# Shaping a nanobody interface with CheR

The starting design is a 117-residue nanobody modelled against a sequence from the chemotaxis protein methyltransferase CheR of Gemmataceae. Every structure and binding outcome described here is computed, not measured.

Target sequence: MTLVTVHTRPRVLCVDDNHDVADSAADLLDLHGFETRVCYDGQTALTLVVNFAPDICLIDLNMPGMDGDQVAAQLRDVGRPVVLVAVTAASDDRARRRIAAAGFDLHLVKPVDPRQLPTILTSIWPKMSEDAPGS

Starting nanobody: QLQLVESGGGLVQAGGSLRLSCTASGSVADMGWFRQGPGKEREFVAYITLSDGTTFYADSVKGRFTISRDNAKNTLYLQMNSLKSEDTAVYYCAATTESGGVYRNVWGKGTRVTVSS

Predicted complex (target, then binder):
Amino acid sequence: MTLVTVHTRPRVLCVDDNHDVADSAADLLDLHGFETRVCYDGQTALTLVVNFAPDICLIDLNMPGMDGDQVAAQLRDVGRPVVLVAVTAASDDRARRRIAAAGFDLHLVKPVDPRQLPTILTSIWPKMSEDAPGS
Amino acid sequence: QLQLVESGGGLVQAGGSLRLSCTASGSVADMGWFRQGPGKEREFVAYITLSDGTTFYADSVKGRFTISRDNAKNTLYLQMNSLKSEDTAVYYCAATTESGGVYRNVWGKGTRVTVSS
């Protein structure tokens, strides 16, 4: 088993073409022990995955110019573990199948209360829970 | 914690059949199968919804694989017929749980299927 080095403050990339939503999520996560970056389109997200090296990507699946399935596939090609979190308005069976098939770890259905995000992301980031006292 | 336990993997000759099983330790919504071949990314195989049992298949397995679910036993099945060497992979059971508008995808440890030519 190869141990993966993780940041002491998990890095979250918030991707949403709605500037207010992306900015609010990032601001609140930053206040709660996460290091954040924000972008508003899929092409910028692909650049930031390399340059920022996020542990978690929080992605609105309905962005102009690039669908979330394509973004998720490209983010996994980076060659490092990244937790993929999908955000959508849709919760029907077809949406859930597509999100699971694309390899997302978590699916949040809009509206998402940003005050819940730190708890939600901590629940899926087990290295934080296991290492919190020493890190 | 929800646990998924796969079984039924093994060595089989091309053209043969195998049936995989996955038992969930708790309540799940949707379930499915994924696989990872040697040197490849994990890929979707089949999915079945909780609500009405609607099934979805990857194009590469349509007509050969059948997904089904026994809700009384909380068990997911994958009947794999007409197996090809390209089907060699570790097969992972997946399930979706839901709480408060948050859907979490959970994975089993996998069961190996080897198709010999």
């Amino acid at each position: 088993m190869t141990l993966v080095t993780v940041h002491t403050r998990p890095r979250v990339l918030c991707v949403d073409d709605n500037h207010d939503v992306a900015d609010s999520a990032a601001d609140l996560l930053d206040l709660h022990g996460f290091e954040t970056r924000v972008c508003y389109d899929g092409q910028t997200a692909l650049t930031l995955v390399v340059n920022f090296a996020p542990d978690i990507c929080l992605i609105d699946l309905n962005m102009p110019g690039m669908d979330g399935d394509q973004v998720a596939a490209q983010l996994r090609d980076v060659g490092r573990p990244v937790v993929l979190v999908a955000v959508t308005a849709a919760s029907d069976d077809r949406a859930r199948r597509r999100i699971a098939a694309a390899g997302f770890d978590l699916h949040l259905v809009k509206p998402v209360d940003p005050r819940q995000l730190p708890t939600i992301l901590t629940s899926i980031w087990p290295k934080m829970s296991e290492d919190a006292p020493g890190s | 914690q929800l646990q998924l336990v796969e079984s039924g993997g093994g060595l089989v000759q091309a053209g043969g059949s195998l049936r995989l099983s996955c038992t969930a330790s708790g309540s799940v919504a949707d379930m499915g199968w994924f696989r990872q071949g040697p040197g490849k990314e994990r890929e979707f195989v089949a999915y079945i919804t909780l609500s009405d049992g609607t099934t979805f298949y990857a194009d590469s397995v349509k007509g050969r694989f059948t997904i089904s679910r026994d809700n009384a036993k909380n068990t997911l099945y994958l009947q794999m017929n007409s197996l090809k060497s390209e089907d060699t992979a570790v097969y992972y059971c997946a399930a979706t749980t839901e709480s408060g508008g948050v859907y979490r995808n959970v994975w089993g440890k996998g069961t190996r299927v080897t198709v010999s030519s």

Residues are numbered sequentially along each chain, not by an antibody scheme.

The binder's CDR3 loop runs alongside a target strand, where binder G101, Y103 and N105 form backbone hydrogen bonds with target V109, H107 and D105, respectively. Between them, binder V102 and R104 rest on target L106 and reach a neighboring helix.

Binder framework residues F34, F44 and Y47 cover a helical patch made of target R97, A100 and A101. Nearby, binder D30 forms a salt bridge with target R96, and the CDR2 loop meets target D93, which lies close to the like charges of binder D30 and D52.

Each mutant is compared with the template, meaning the best design so far.

## CDR3 at the start of the target strand

When N105->M is introduced, the predicted complex with the target is weaker. In the template, N105 touches target A100 and hydrogen-bonds to the backbone of target F104, besides pairing with D105. A methionine side chain cannot donate a hydrogen bond, which may matter in this setting, but the mutant has no reliable pose in which to check. The starting design remains the template.

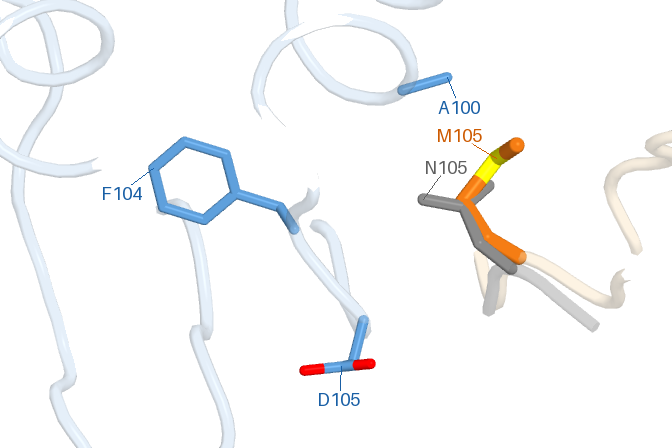
Binder N105->M beside target A100, F104 and D105, with the old side chain in gray, the new one in orange and target residues in blue. Dashes in these pictures mark polar contacts in a single prediction; the text counts only contacts that most of the models share.

## CDR2 and the target helix

Assuming the binder acquires D52->S, the complex is expected to be more stable. The aspartate holds a negative charge close to target D93, whereas the small, neutral serine hydrogen-bonds to it. Binder T49 also gains a hydrogen bond to D93, and binder D30 no longer sits close to that charge. Trading repulsion for hydrogen bonds probably explains the gain, and this mutant becomes the template.

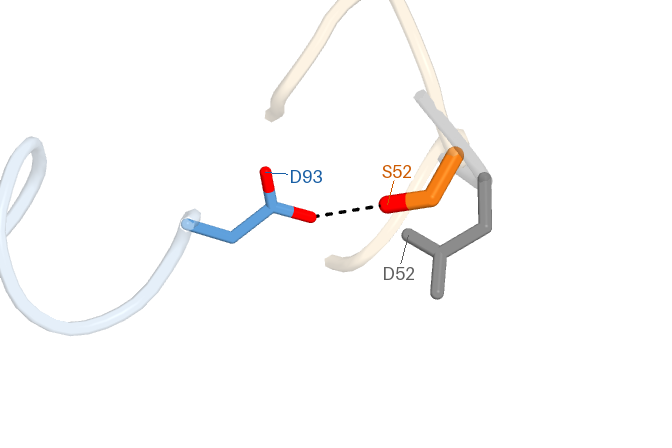
Binder D52->S next to target D93.

## CDR3 along the target strand

Introduced into the binder, R104->L gives a predicted affinity that is severely compromised. In this template the arginine lies against target L106. Leucine might seem a natural partner for another leucine, yet the mutant cannot be placed on the target with confidence. The arginine's reach or its polar tip may be needed, and it is kept.

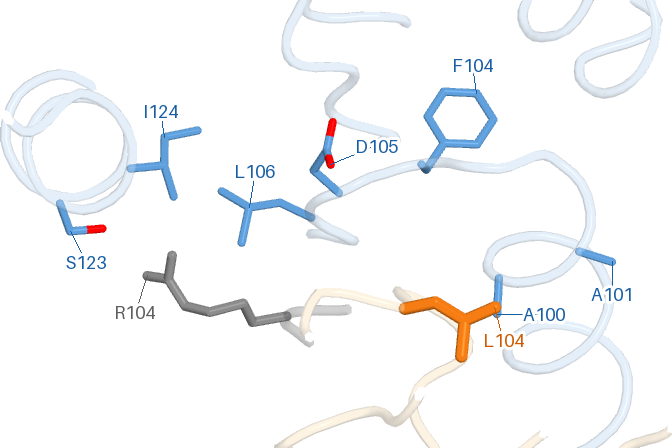
Binder R104->L, laid onto the template's pose, with target residues including L106, S123 and I124.

When you put V102->I into the binder, computed affinity for the target holds about level. Valine sits against target L106 and L108, and isoleucine keeps both contacts while extending to target I120. This hydrophobic patch seems to accept either branched side chain, so an added contact need not bring an advantage. The template keeps valine.

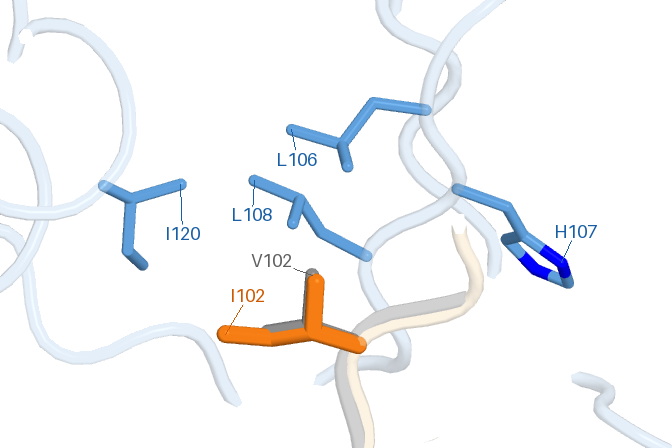
Binder V102->I among target L106, H107, L108 and I120.

When Y103->L is introduced, the modelled complex is much weaker. The tyrosine lies against target R96, H107 and V109 while its backbone pairs with H107. No dependable pose emerges for the mutant. Leucine is hydrophobic but lacks a broad, flat ring, which suggests that this site asks for more than a greasy side chain. Tyrosine stays.

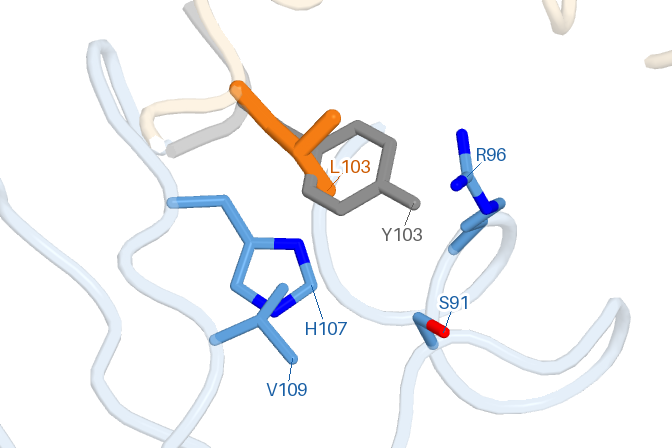
Binder Y103->L with target S91, R96, H107 and V109.

Assuming the binder acquires N105->M now that it carries S52, the complex is predicted to be more stable. Methionine gives up the hydrogen bond to target F104 but preserves the backbone pairing with target D105, and it nestles against both A100 and D105. Elsewhere, binder D30 and F56 gain packing against target R96 and R94, respectively, and binder T54 hydrogen-bonds to target D93.

The same substitution is unfavorable in the starting design, which differs only at position 52. Perhaps a better-seated CDR2 lets the binder profit from exchanging a polar contact for packing. The template now carries S52 and M105.

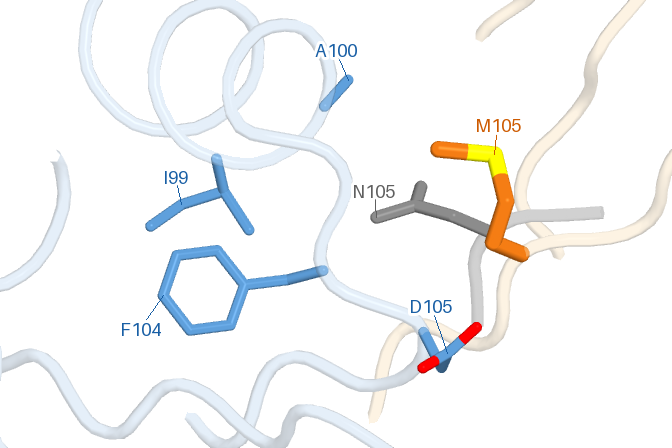
Binder N105->M with target I99, A100, F104 and D105.

Introduced into this template, Y103->H gives a computed affinity that is sharply reduced. Histidine retains an aromatic ring, but a smaller and more polar one that may cover target R96, H107 and V109 less well than tyrosine does. Without a trustworthy model of the mutant complex, that remains an inference. The substitution is dropped.

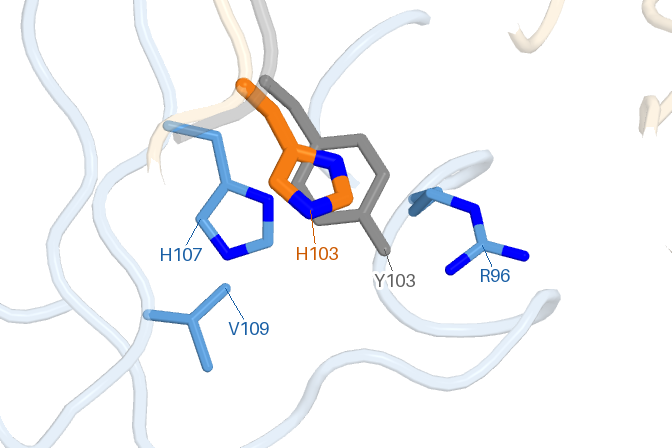
Binder Y103->H facing target R96, H107 and V109.

When you put Y103->K into the binder, predicted affinity falls steeply. The mutant finds no convincing placement. Lysine replaces the ring with a flexible chain and would bring a positive charge toward target R96, and either change could unsettle the packing that tyrosine provides. The template is unchanged.

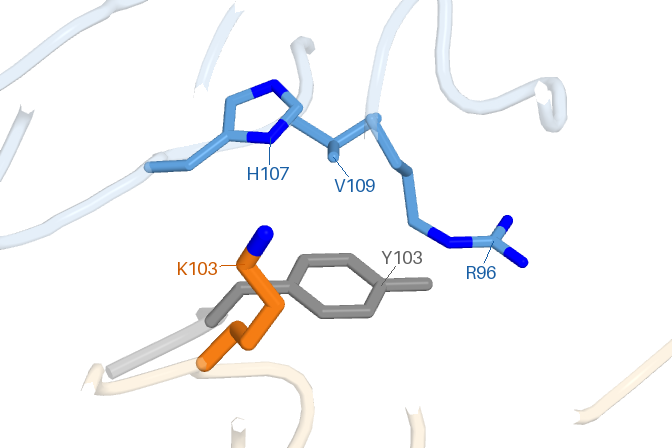
Binder Y103->K, superimposed on the template's pose, near target R96, H107 and V109.

When G101->E is introduced, the predicted complex is far weaker. The backbone hydrogen bond to target V109 survives, while binder R104 loses its hydrogen bond to target S123 and binder S51 gains one to target D93. These shifts do not explain so large a loss. Glycine can adopt backbone angles that strain other residues, and the loop may rely on that freedom. G101 is retained.

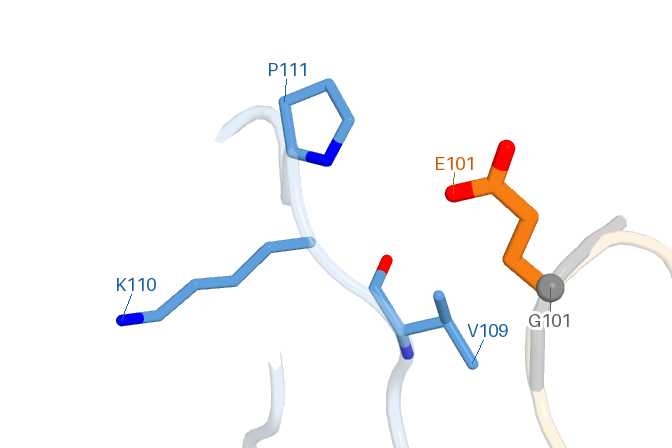
Binder G101->E alongside target V109, K110 and P111.

## Around target D93 and R96

Assuming the binder acquires T49->R, the complex is expected to be much less stable. Threonine both touches and hydrogen-bonds to target D93. Arginine could in principle form a salt bridge there, but the mutant yields no reliable binding mode. Its long side chain may not fit, and target R96 presents a positive charge nearby. The template stays as it is.

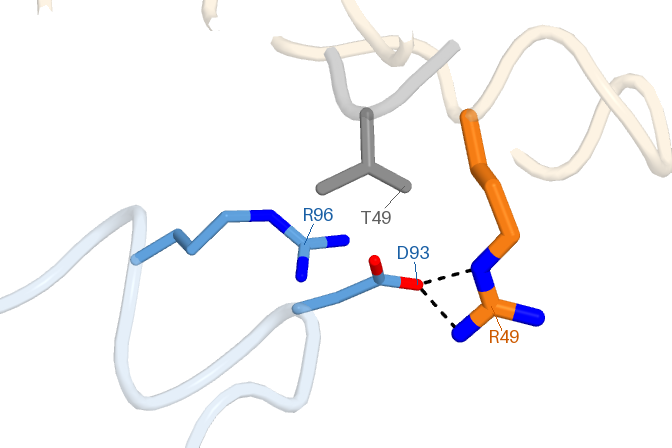
Binder T49->R near target D93 and R96.

Introduced into the binder, T49->Y gives a modelled affinity that is badly compromised. Tyrosine has a hydroxyl, as threonine does, but carries it at the far end of a large ring, where it is unlikely to reproduce the close contact with target D93. The mutant's pose is uncertain, though excess bulk would account for both this result and the arginine one. It is set aside.

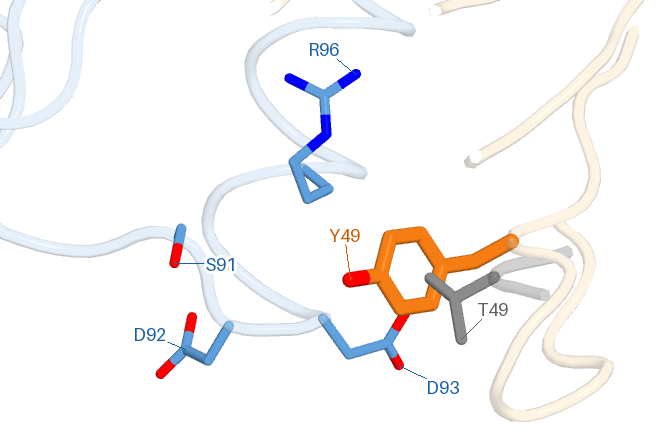
Binder T49->Y with target S91, D92, D93 and R96.

## The middle of the CDR3 contact

When you put Y103->D into the binder, computed affinity drops a long way. Aspartate might be expected to attract target R96, but it offers little surface to replace the tyrosine's packing there and on target H107 and V109. As with leucine, histidine and lysine, no well-defined complex results. The shared loss of the large ring is the simplest explanation, and Y103 remains.

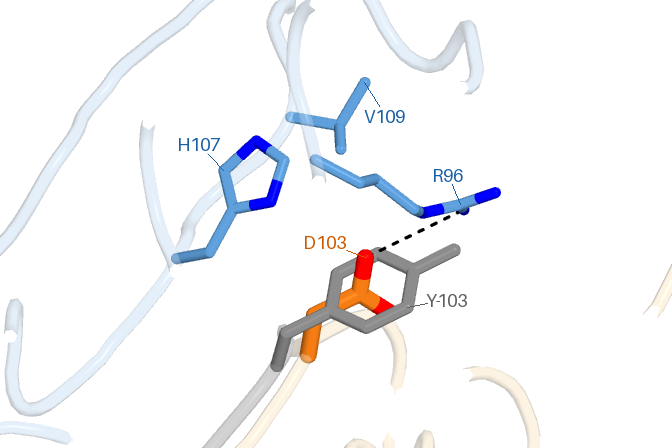
Binder Y103->D beside target R96, H107 and V109.

When R104->Y is introduced, the modelled complex is much weaker. Tyrosine still meets target L106 and adds I124, but the arginine's hydrogen bond to target S123 is gone. Changes also spread across the interface: binder F44 loses contact with target R97, and binder T54 and F56 lose theirs with target D93. New contacts from binder S51 to target D93 and from binder V102 to target I120 apparently do not compensate. The template keeps arginine.

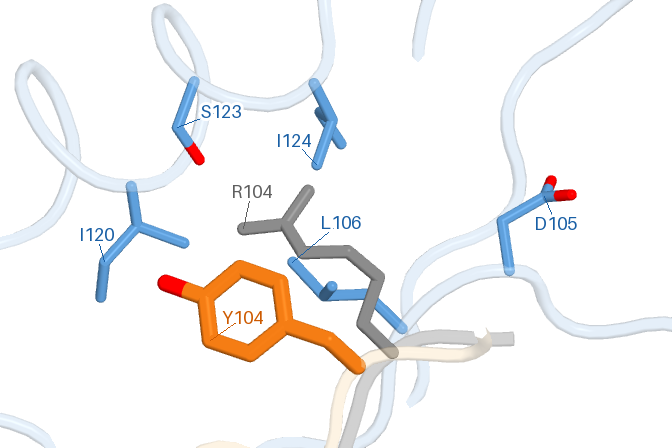
Binder R104->Y among target D105, L106, I120, S123 and I124.

## CDR2 side chains facing target D93

Assuming the binder acquires T49->I, the complex is predicted to be far more stable. Isoleucine forfeits the threonine's hydrogen bond to target D93, yet stays against that residue and also reaches target R96. Binder D30 stops packing against R96, although their salt bridge persists.

Like threonine, isoleucine branches close to the backbone, and it is much more compact than arginine or tyrosine. It probably fits the available space while covering the nonpolar stems of the two charged target residues. I49 joins S52 and M105 in the template.

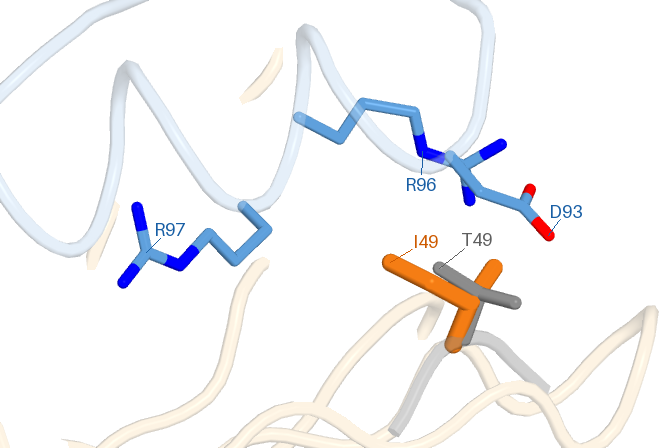
Binder T49->I with target D93, R96 and R97.

Introduced into the binder, S52->Y gives a predicted affinity that is greatly diminished. Serine hydrogen-bonds to target D93 through a hydroxyl held close to the backbone. Tyrosine would move that group outward and could crowd the loop, although the mutant is too uncertainly placed to show this. Serine is kept.

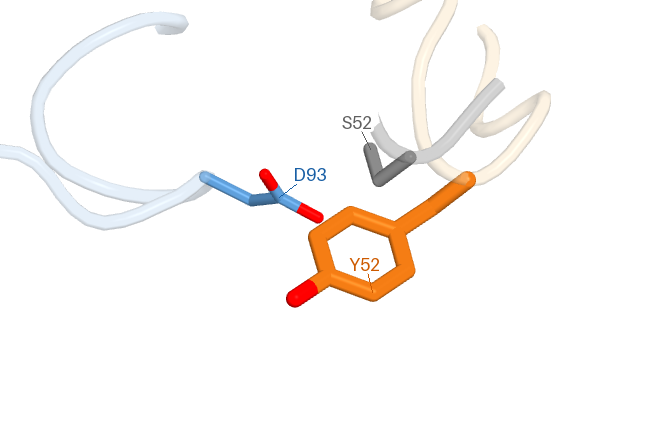
Binder S52->Y next to target D93.

## CDR3 near target L106 and S123

When you put R104->W into the binder, computed affinity falls sharply. Tryptophan lies against target L106 and I120 but lacks the arginine's hydrogen bond to target S123. Binder Y103 gains a hydrogen bond to target R96, seemingly to little benefit. Together with leucine and tyrosine, this result suggests that hydrophobic contact cannot stand in for a long, flexible side chain with a charged tip. The substitution is not adopted.

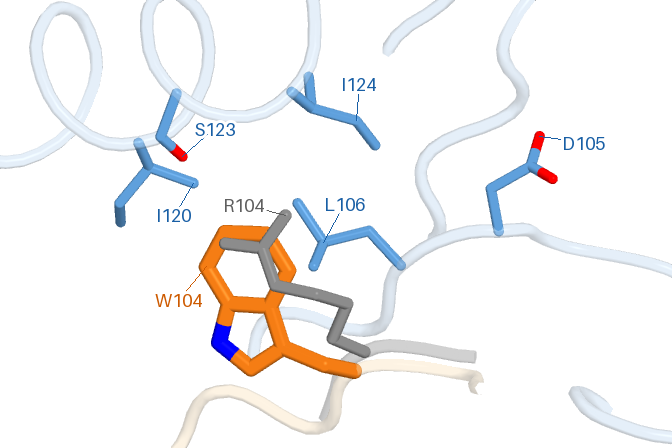
Binder R104->W among target D105, L106, I120, S123 and I124.

## The interface as a whole

The best design of the series carries T49->I, D52->S and N105->M, and it is predicted to bind far better than the starting design, with a confidently modelled interface.

Its sequence: QLQLVESGGGLVQAGGSLRLSCTASGSVADMGWFRQGPGKEREFVAYIILSSGTTFYADSVKGRFTISRDNAKNTLYLQMNSLKSEDTAVYYCAATTESGGVYRMVWGKGTRVTVSS

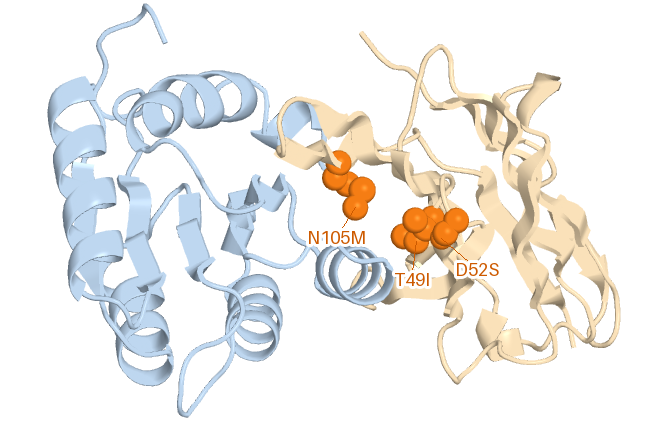
The whole final complex, with the target in pale blue, the binder in pale orange and the side chains that differ from the start as orange spheres.

The predictions favor a binder whose CDR3 backbone pairs with target D105, H107 and V109, while framework aromatics, not varied here, cover target R97, A100 and A101. Within CDR3, they favor glycine over glutamate at 101, valine or isoleucine at 102, tyrosine's large ring at 103, and arginine at 104 to span target L106 and S123. Smaller or charged residues at binder 103, and hydrophobic or aromatic ones at binder 104, are best avoided. Methionine is preferred at binder 105 when serine occupies 52, but not alongside the starting aspartate.

Around target D93, the predictions favor compact, neutral side chains: isoleucine at binder 49 for packing, and serine at binder 52 for a hydrogen bond. They argue against a negative charge at 52 and against bulky side chains at either position.